Swapping side chains on a minibinder for YdiZ

The target is YdiZ, an uncharacterized protein from Escherichia coli O157:H7: MASGDLVRYVITVMLHEDTLTEINELNNYLTRDGFLLTMTDDEGNIHELGTNTFGLISTQSEEEIRELVSGLTQSATGKDPEITITTWEEWNSNRK

The starting binder, 80 residues long, is: SPALDFLDFLINQLKKFDSREAFQMIQQIRRQIKVVRRRMAKANDEKLQRDIAEFKKGVLKNVKDVIKRQKERLAKGLNQ

Co-folded model of the target and the binder:
């Protein structure tokens, strides 16, 4: 509940019939706003996220992040995305 | 492929700068290379080639802007 807990989020952004230009703009807008293309685990190992997937270390709630990502995606591409948000711990444990 | 070779060339130009902004652009281009490879493997048609052409223009513009900023920083002695 409290917006003081730092959480490592992994966000997947899905667009229908996207172009390479739209993907480029999405990556550009999100990374300029502090989103990450990689995540570092507790051992210091760097993990690449998926091509539609971004990291964010934040005290914001999942709902606040969803609204932020939706707005940035609309600004970058003009499209409404399907957004999936998990924690880094859950995402990493579910890989392969 | 010529498109992927061009993107690799841009990465090599950015590697000449030891800055966070250049590194961040390199990471973006590397992700984009993976997308291009995936799309070419699925269907390499005329629609995709037009998409690649427009995409390359956008990446080139972004890289030119980053390089310009890095040259200006070096000329002024900025280390931030």
């Amino acid at each position: 509940m409290a917006s003081g807990d730092l959480v490592r989020y992994v966000i997947t952004v899905m667009l229908h019939e996207d172009t390479l230009t739209e993907i480029n703009e999405l990556n550009n807008y999100l990374t300029r706003d502090g989103f990450l293309l990689t995540m570092t685990d507790d051992e210091g190992n760097i993990h690449e996220l998926g091509t539609n997937t971004f990291g964010l270390i934040s005290t914001q709630s999942e709902e606040e992040i969803r609204e932020l990502v939706s707005g940035l995606t609309q600004s970058a591409t003009g499209k409404d995305p399907e957004i999936t948000i998990t924690t880094w711990e859950e995402w990493n444990s579910n890989r392969k | 492929s010529p498109a992927l070779d061009f993107l690799d060339f841009l990465i090599n130009q950015l590697k000449k700068f030891d800055s966070r902004e250049a590194f961040q652009m390199i990471q973006q281009i590397r992700r984009q290379i993976k997308v291009v490879r995936r799309r070419m493997a699925k269907a390499n048609d005329e629609k995709l080639q037009r998409d690649i052409a427009e995409f390359k223009k956008g990446v080139l513009k972004n890289v030119k802007d980053v390089i310009k900023r890095q040259k200006e920083r070096l000329a002024k002695g900025l280390n931030q």

The site on YdiZ combines a helix, running from L20 through N24 and N28 to T31, with nearby loops and strands that carry D18, T19, L37, T38, E48 and T51. The binder faces it with its second and third helices. All structures and effects on binding described here come from computation, with none measured in the lab. Each step makes one or more swaps in the current lead, the best design so far.

Step 1. F23Y/M25L/F55L changes two helix 2 residues with no steady hold on the target, plus F55 on helix 3, which rests against target L20 and N24. Predicted binding is much weaker, and the complex cannot be modelled with confidence. Losing the F55 ring is a plausible cause, though the three swaps are not separated.

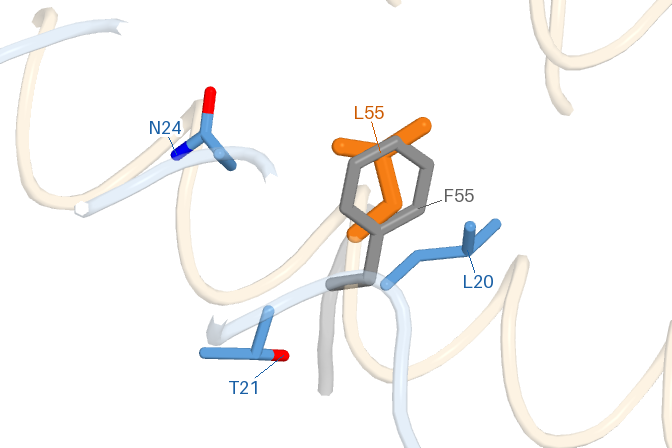
F55L beside target L20, T21 and N24, with the old side chain in gray, the new one in orange and target residues in blue. Here and below, any dashes link polar atoms that lie close in one sampled model; a bond that most other predictions lack is treated as absent in the text.

Step 2. D51F/G58N alters helix 3, where D51 touches target T19 and L20 and hydrogen-bonds to the L20 backbone, while G58 grazes target N24. The pair leaves predicted binding far weaker, with no reliable placement. The lost hydrogen bond, crowding where the glycine was, or both could be responsible.

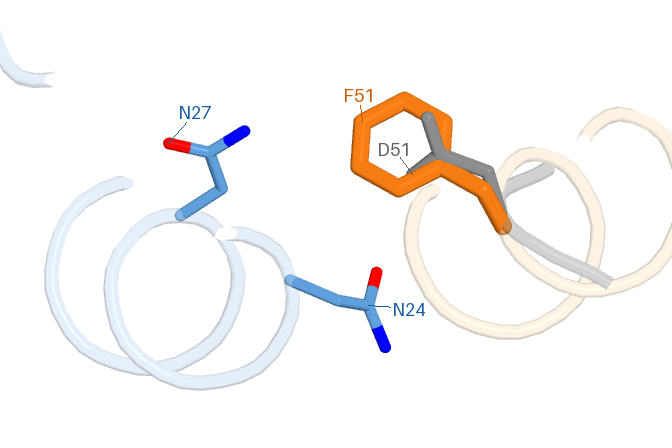
D51F with target N24 and N27, the old binder overlaid on the new pose.

Step 3. R20F replaces a helix 2 arginine that makes no lasting contact with the target. Predicted binding weakens sharply, and no dependable pose emerges. The contacts do not explain why.

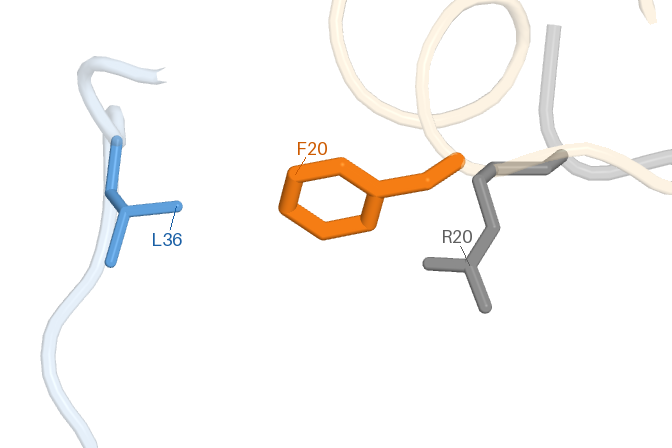
R20F shown with target L36.

Step 4. Q28R changes a helix 2 glutamine that hydrogen-bonds to target T31 and lies against L37. Predicted binding is much stronger, and this becomes the current lead. The arginine hydrogen-bonds to target N24 and N28 and packs along N27, N28 and L37. Its reach and multiple hydrogen-bond donors probably suit this asparagine-rich face. Elsewhere, binder D51 gains hydrogen bonds to target T21, while binder I52 eases off target L20.

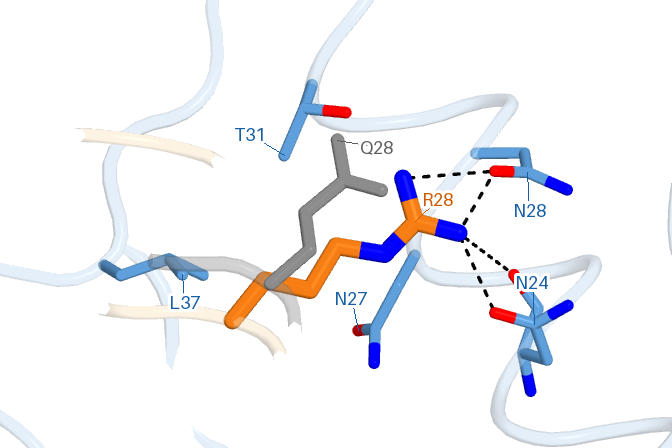
Q28R among target N24, N27, N28, T31 and L37.

Step 5. V59H puts histidine in place of a helix 3 valine that only brushes target N24. The result is far weaker predicted binding and an uncertain pose. A larger, more polar side chain may fit poorly here, but so faint a contact offers little evidence.

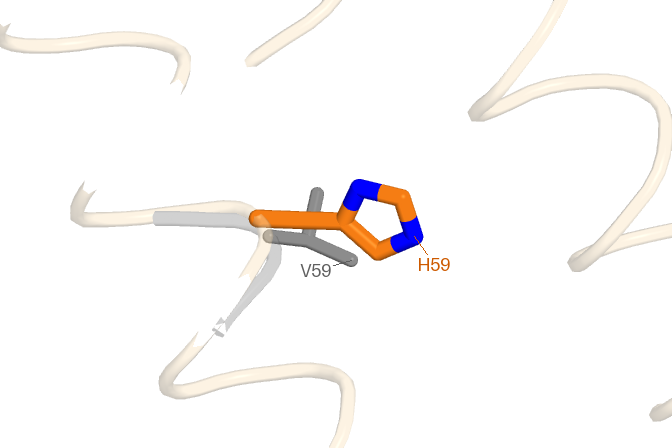
V59H, with the old binder superimposed on the new pose.

Step 6. D51M/V59D changes that same valine along with binder D51, which now hydrogen-bonds to target L20 and T21. Predicted binding is much weaker, with no trustworthy model of the complex. Methionine cannot reproduce the aspartate's hydrogen bonding, and position 59 acquires a charge, so either swap could be costly.

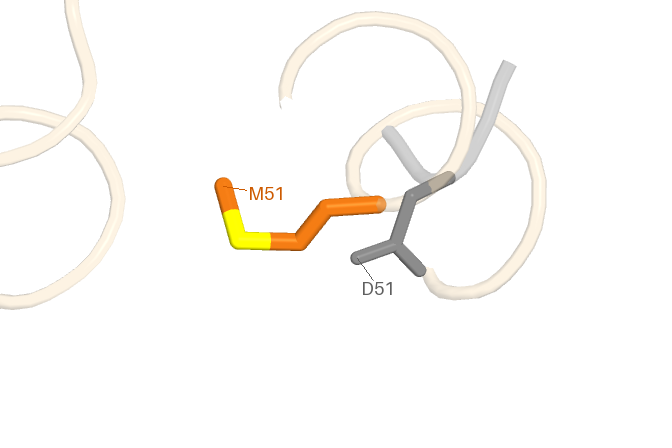
D51M, with the old binder laid over the new pose.

Step 7. Q27V/D51A/D65E combines three binder positions: Q27 skims target L37 and T38, D51 engages target T19 through T21, and D65 has no steady partner on the target. Predicted binding comes out far weaker, and the binder cannot be placed reliably. Removing the D51 carboxylate is the likeliest cause, though it is not isolated here.

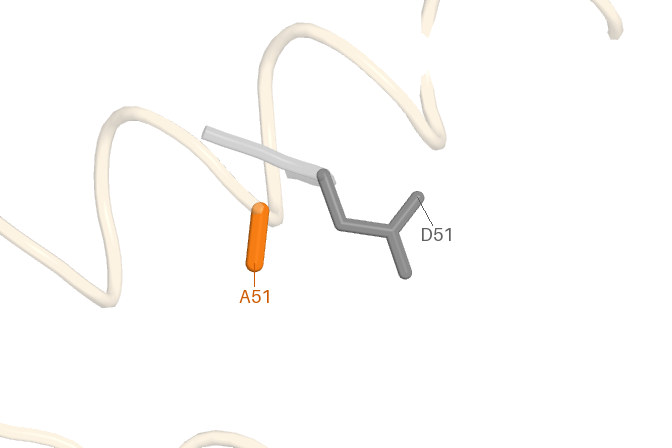
D51A, with the old binder aligned to the new pose.

Step 8. F55V acts alone on the helix 3 phenylalanine that covers target L20 and N24. Much weaker predicted binding follows, with no convincing pose. Valine is hydrophobic too, as is the leucine in step 1, which suggests that this patch needs the breadth of the ring.

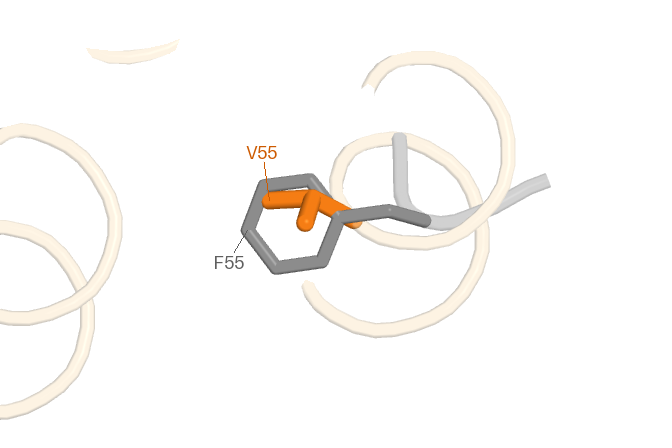
F55V, with the old binder overlaid on the new pose.

Step 9. I52W enlarges a helix 3 residue in glancing contact with target L20. Predicted binding is weaker, and the swap is dropped. The tryptophan still only grazes L20, so its bulk seems to add little. Binder R31 trades a hydrogen bond to the target L37 backbone for one to N27, and binder Q27 and Q32 gain some packing, a mix that gives no clear explanation.

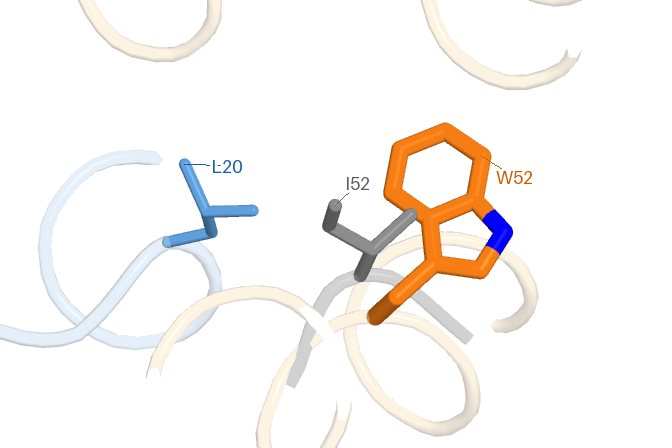
I52W next to target L20.

Step 10. D51Y changes only the aspartate that sits against target T19 and L20 and hydrogen-bonds to L20 and T21. Predicted binding is far weaker, with no settled pose, and this time position 51 alone accounts for it. Target L20 and T21 begin a helix, where exposed backbone NH groups typically welcome a small, negatively charged acceptor. That would favor aspartate over every replacement tried so far.

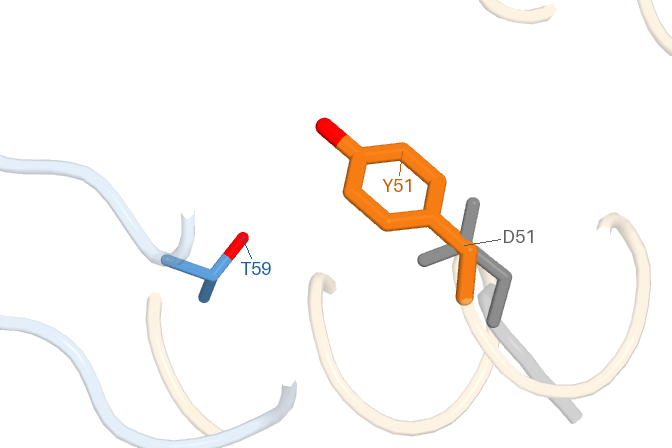
D51Y with target T59, the old binder superimposed on the new pose.

Step 11. V35I/R38E edits helix 2, where V35 packs against target L20 and T51, and R38 just reaches T51. Predicted binding is slightly stronger, so both swaps join the current lead. The isoleucine keeps the valine's contacts and adds target I23, while the glutamate makes no steady contact. Better filling of a hydrophobic patch may explain the small gain, but the charge reversal could also contribute.

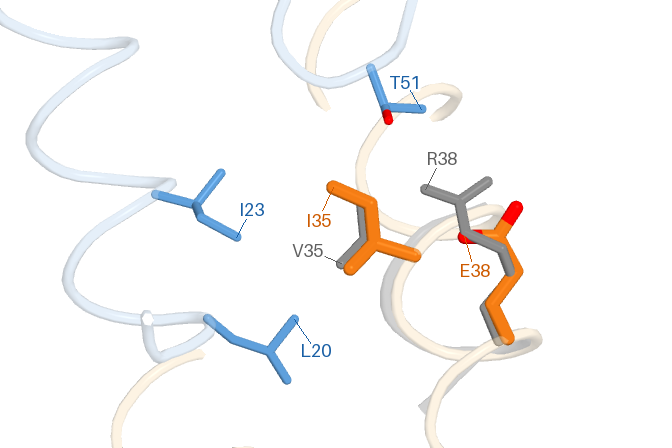
V35I/R38E with target L20, I23 and T51.

Step 12. Q24L/Q27W/D51S replaces binder Q24, which leans on target T31, binder Q27, which brushes target L37 and E48, and the aspartate at the start of the target helix. This makes predicted binding much weaker and leaves the pose unresolved. Serine is shorter than aspartate and uncharged, so it may be a poor substitute, although the other swaps could share the blame.

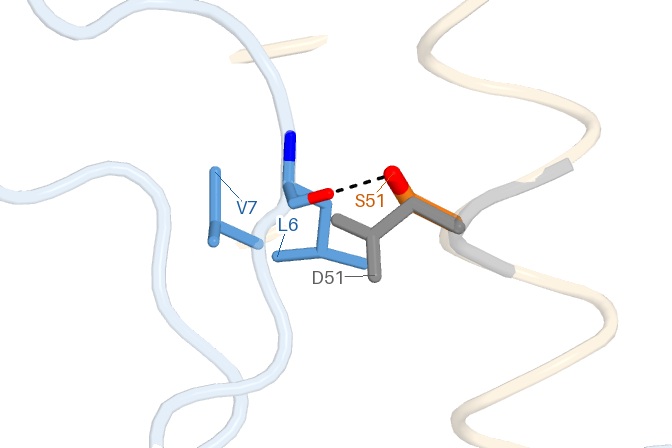
D51S with target L6 and V7, the old binder laid over the new pose.

Step 13. N62D changes a helix 3 asparagine that hydrogen-bonds to target N24 and N28. Predicted binding turns far weaker, and no reliable complex is found. Aspartate has nearly the same shape, so the likely problem is the loss of the amide's hydrogen-bond donor or the arrival of a negative charge.

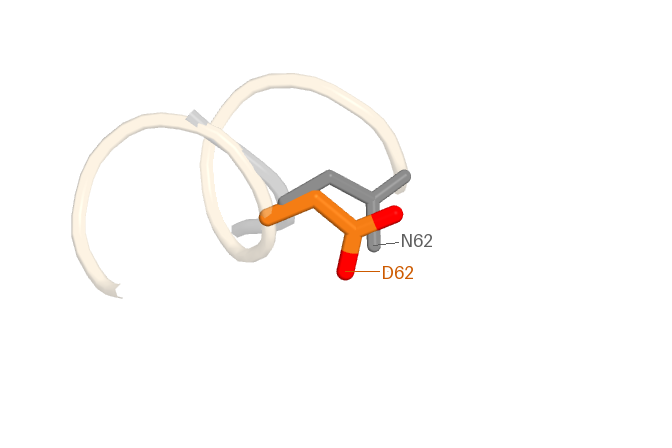
N62D, with the old binder aligned to the new pose.

Step 14. F23L/Q27V/Q32Y lies entirely on helix 2. F23 has no steady target contact, Q27 skims target L37 and E48, and Q32 lightly touches target I23, N24 and N27. Predicted binding is much stronger, and all three swaps carry forward. The valine packs against target L37 and E48, the tyrosine lies on target N24 and N27 and hydrogen-bonds to N24, and the leucine grazes target I46. Binder Q24 also gains hydrogen bonds to target T38 and the L37 backbone. Turning glancing contacts into close packing probably helps, though no single swap can take the credit.

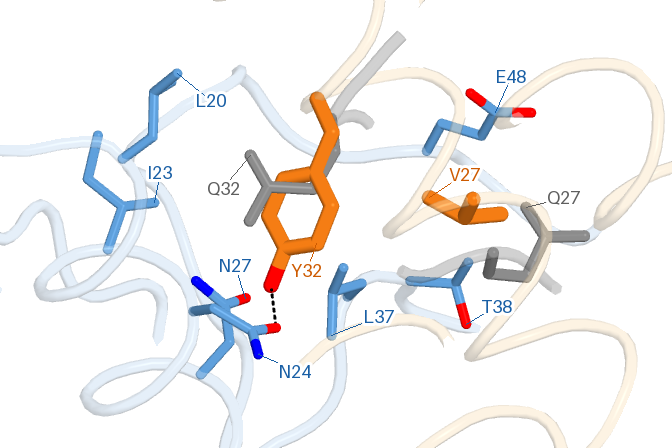
Q27V/Q32Y with target L20, I23, N24, N27, L37, T38 and E48.

Step 15. R39Y replaces a helix 2 arginine that forms a salt bridge with target D18, hydrogen-bonds to its backbone and touches L20. Predicted binding is about unchanged, and the current lead keeps arginine. The tyrosine hydrogen-bonds to both the side chain and backbone of D18 and packs against target T19 and L20, which may make up for the salt bridge.

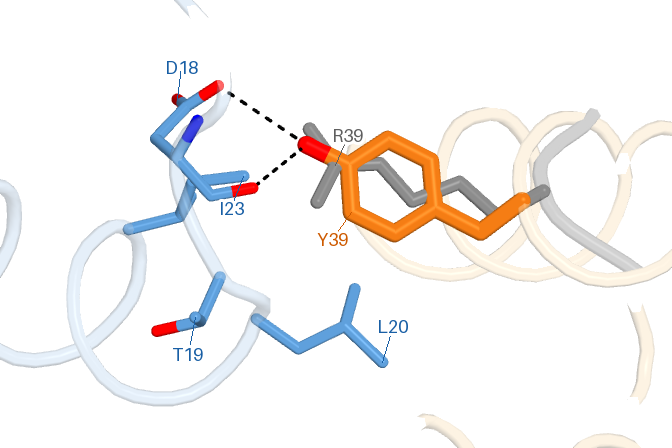
R39Y beside target D18, T19, L20 and I23.

Step 16. F55Q puts a polar amide in place of the ring resting on target L20 and N24. Predicted binding is far weaker. The glutamine touches target L20 and T21 and hydrogen-bonds to T21 and N24, while binder Q24 and R28 lose hydrogen bonds to the target. As with leucine and valine, the missing aromatic surface is the likely problem, and new polar contacts do not appear to replace it.

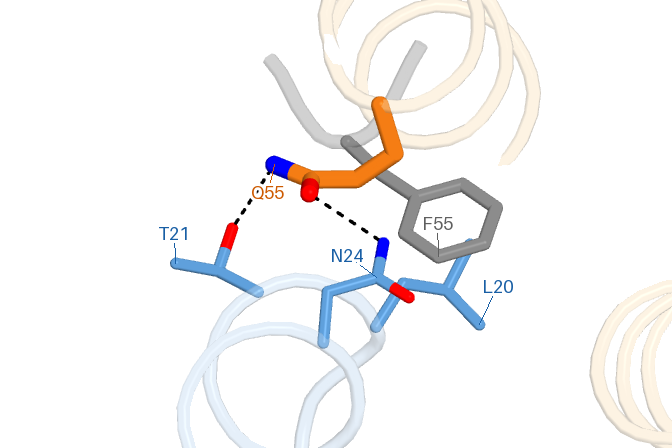
F55Q with target L20, T21 and N24.

Step 17. Q24H/R28S changes two helix 2 residues. Q24 touches target L36 and hydrogen-bonds to L37 and T38, while R28 spans target N24, N27, N28 and L37. The outcome is much weaker predicted binding. The histidine scarcely reaches target L37, and the serine offers only a hydrogen bond to target N27. Both positions lose most of their contacts, so both may contribute.

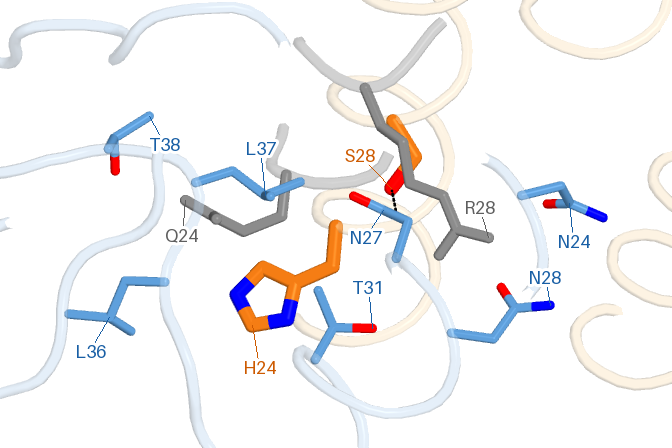
Q24H/R28S with target N24, N27, N28, T31, L36, L37 and T38.

The best design overall is the lead from step 14, with far stronger predicted binding than the start. It carries F23L/Q27V/Q28R/Q32Y/V35I/R38E: SPALDFLDFLINQLKKFDSREALQMIVRIRRYIKIVRERMAKANDEKLQRDIAEFKKGVLKNVKDVIKRQKERLAKGLNQ

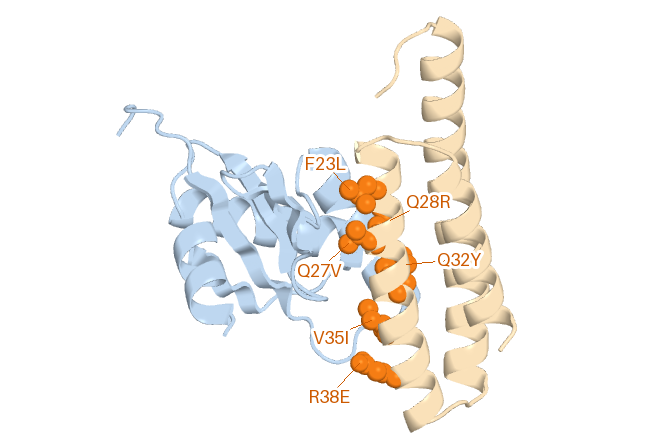
The final complex, with the target in pale blue, the binder in pale orange and side chains that differ from the start as orange spheres.

The predictions favor a binder that surrounds the YdiZ helix with well-matched side chains. On binder helix 3, that means aspartate at 51 to meet the start of the target helix, phenylalanine at 55 to cover target L20 and N24, and a neutral amide at 62 for target N24 and N28. On helix 2, a long hydrogen-bond donor at 28 has the clearest support, since arginine there gives a large predicted gain by itself.

Around that core, the favored binder has branched hydrophobic residues at 27 and 35 and tyrosine at 32, each tested only alongside other swaps. Binder Q24 and R31 hydrogen-bond to the target's loops and strands, and binder R30 pairs with target E48. Position 39 can meet target D18 with either arginine or tyrosine.

The predictions argue against replacing binder D51, putting a smaller or polar residue at 55, or making 62 acidic. They also disfavor phenylalanine at binder position 20, tryptophan at 52 and histidine at 59, so a residue with little target contact is not necessarily free to change.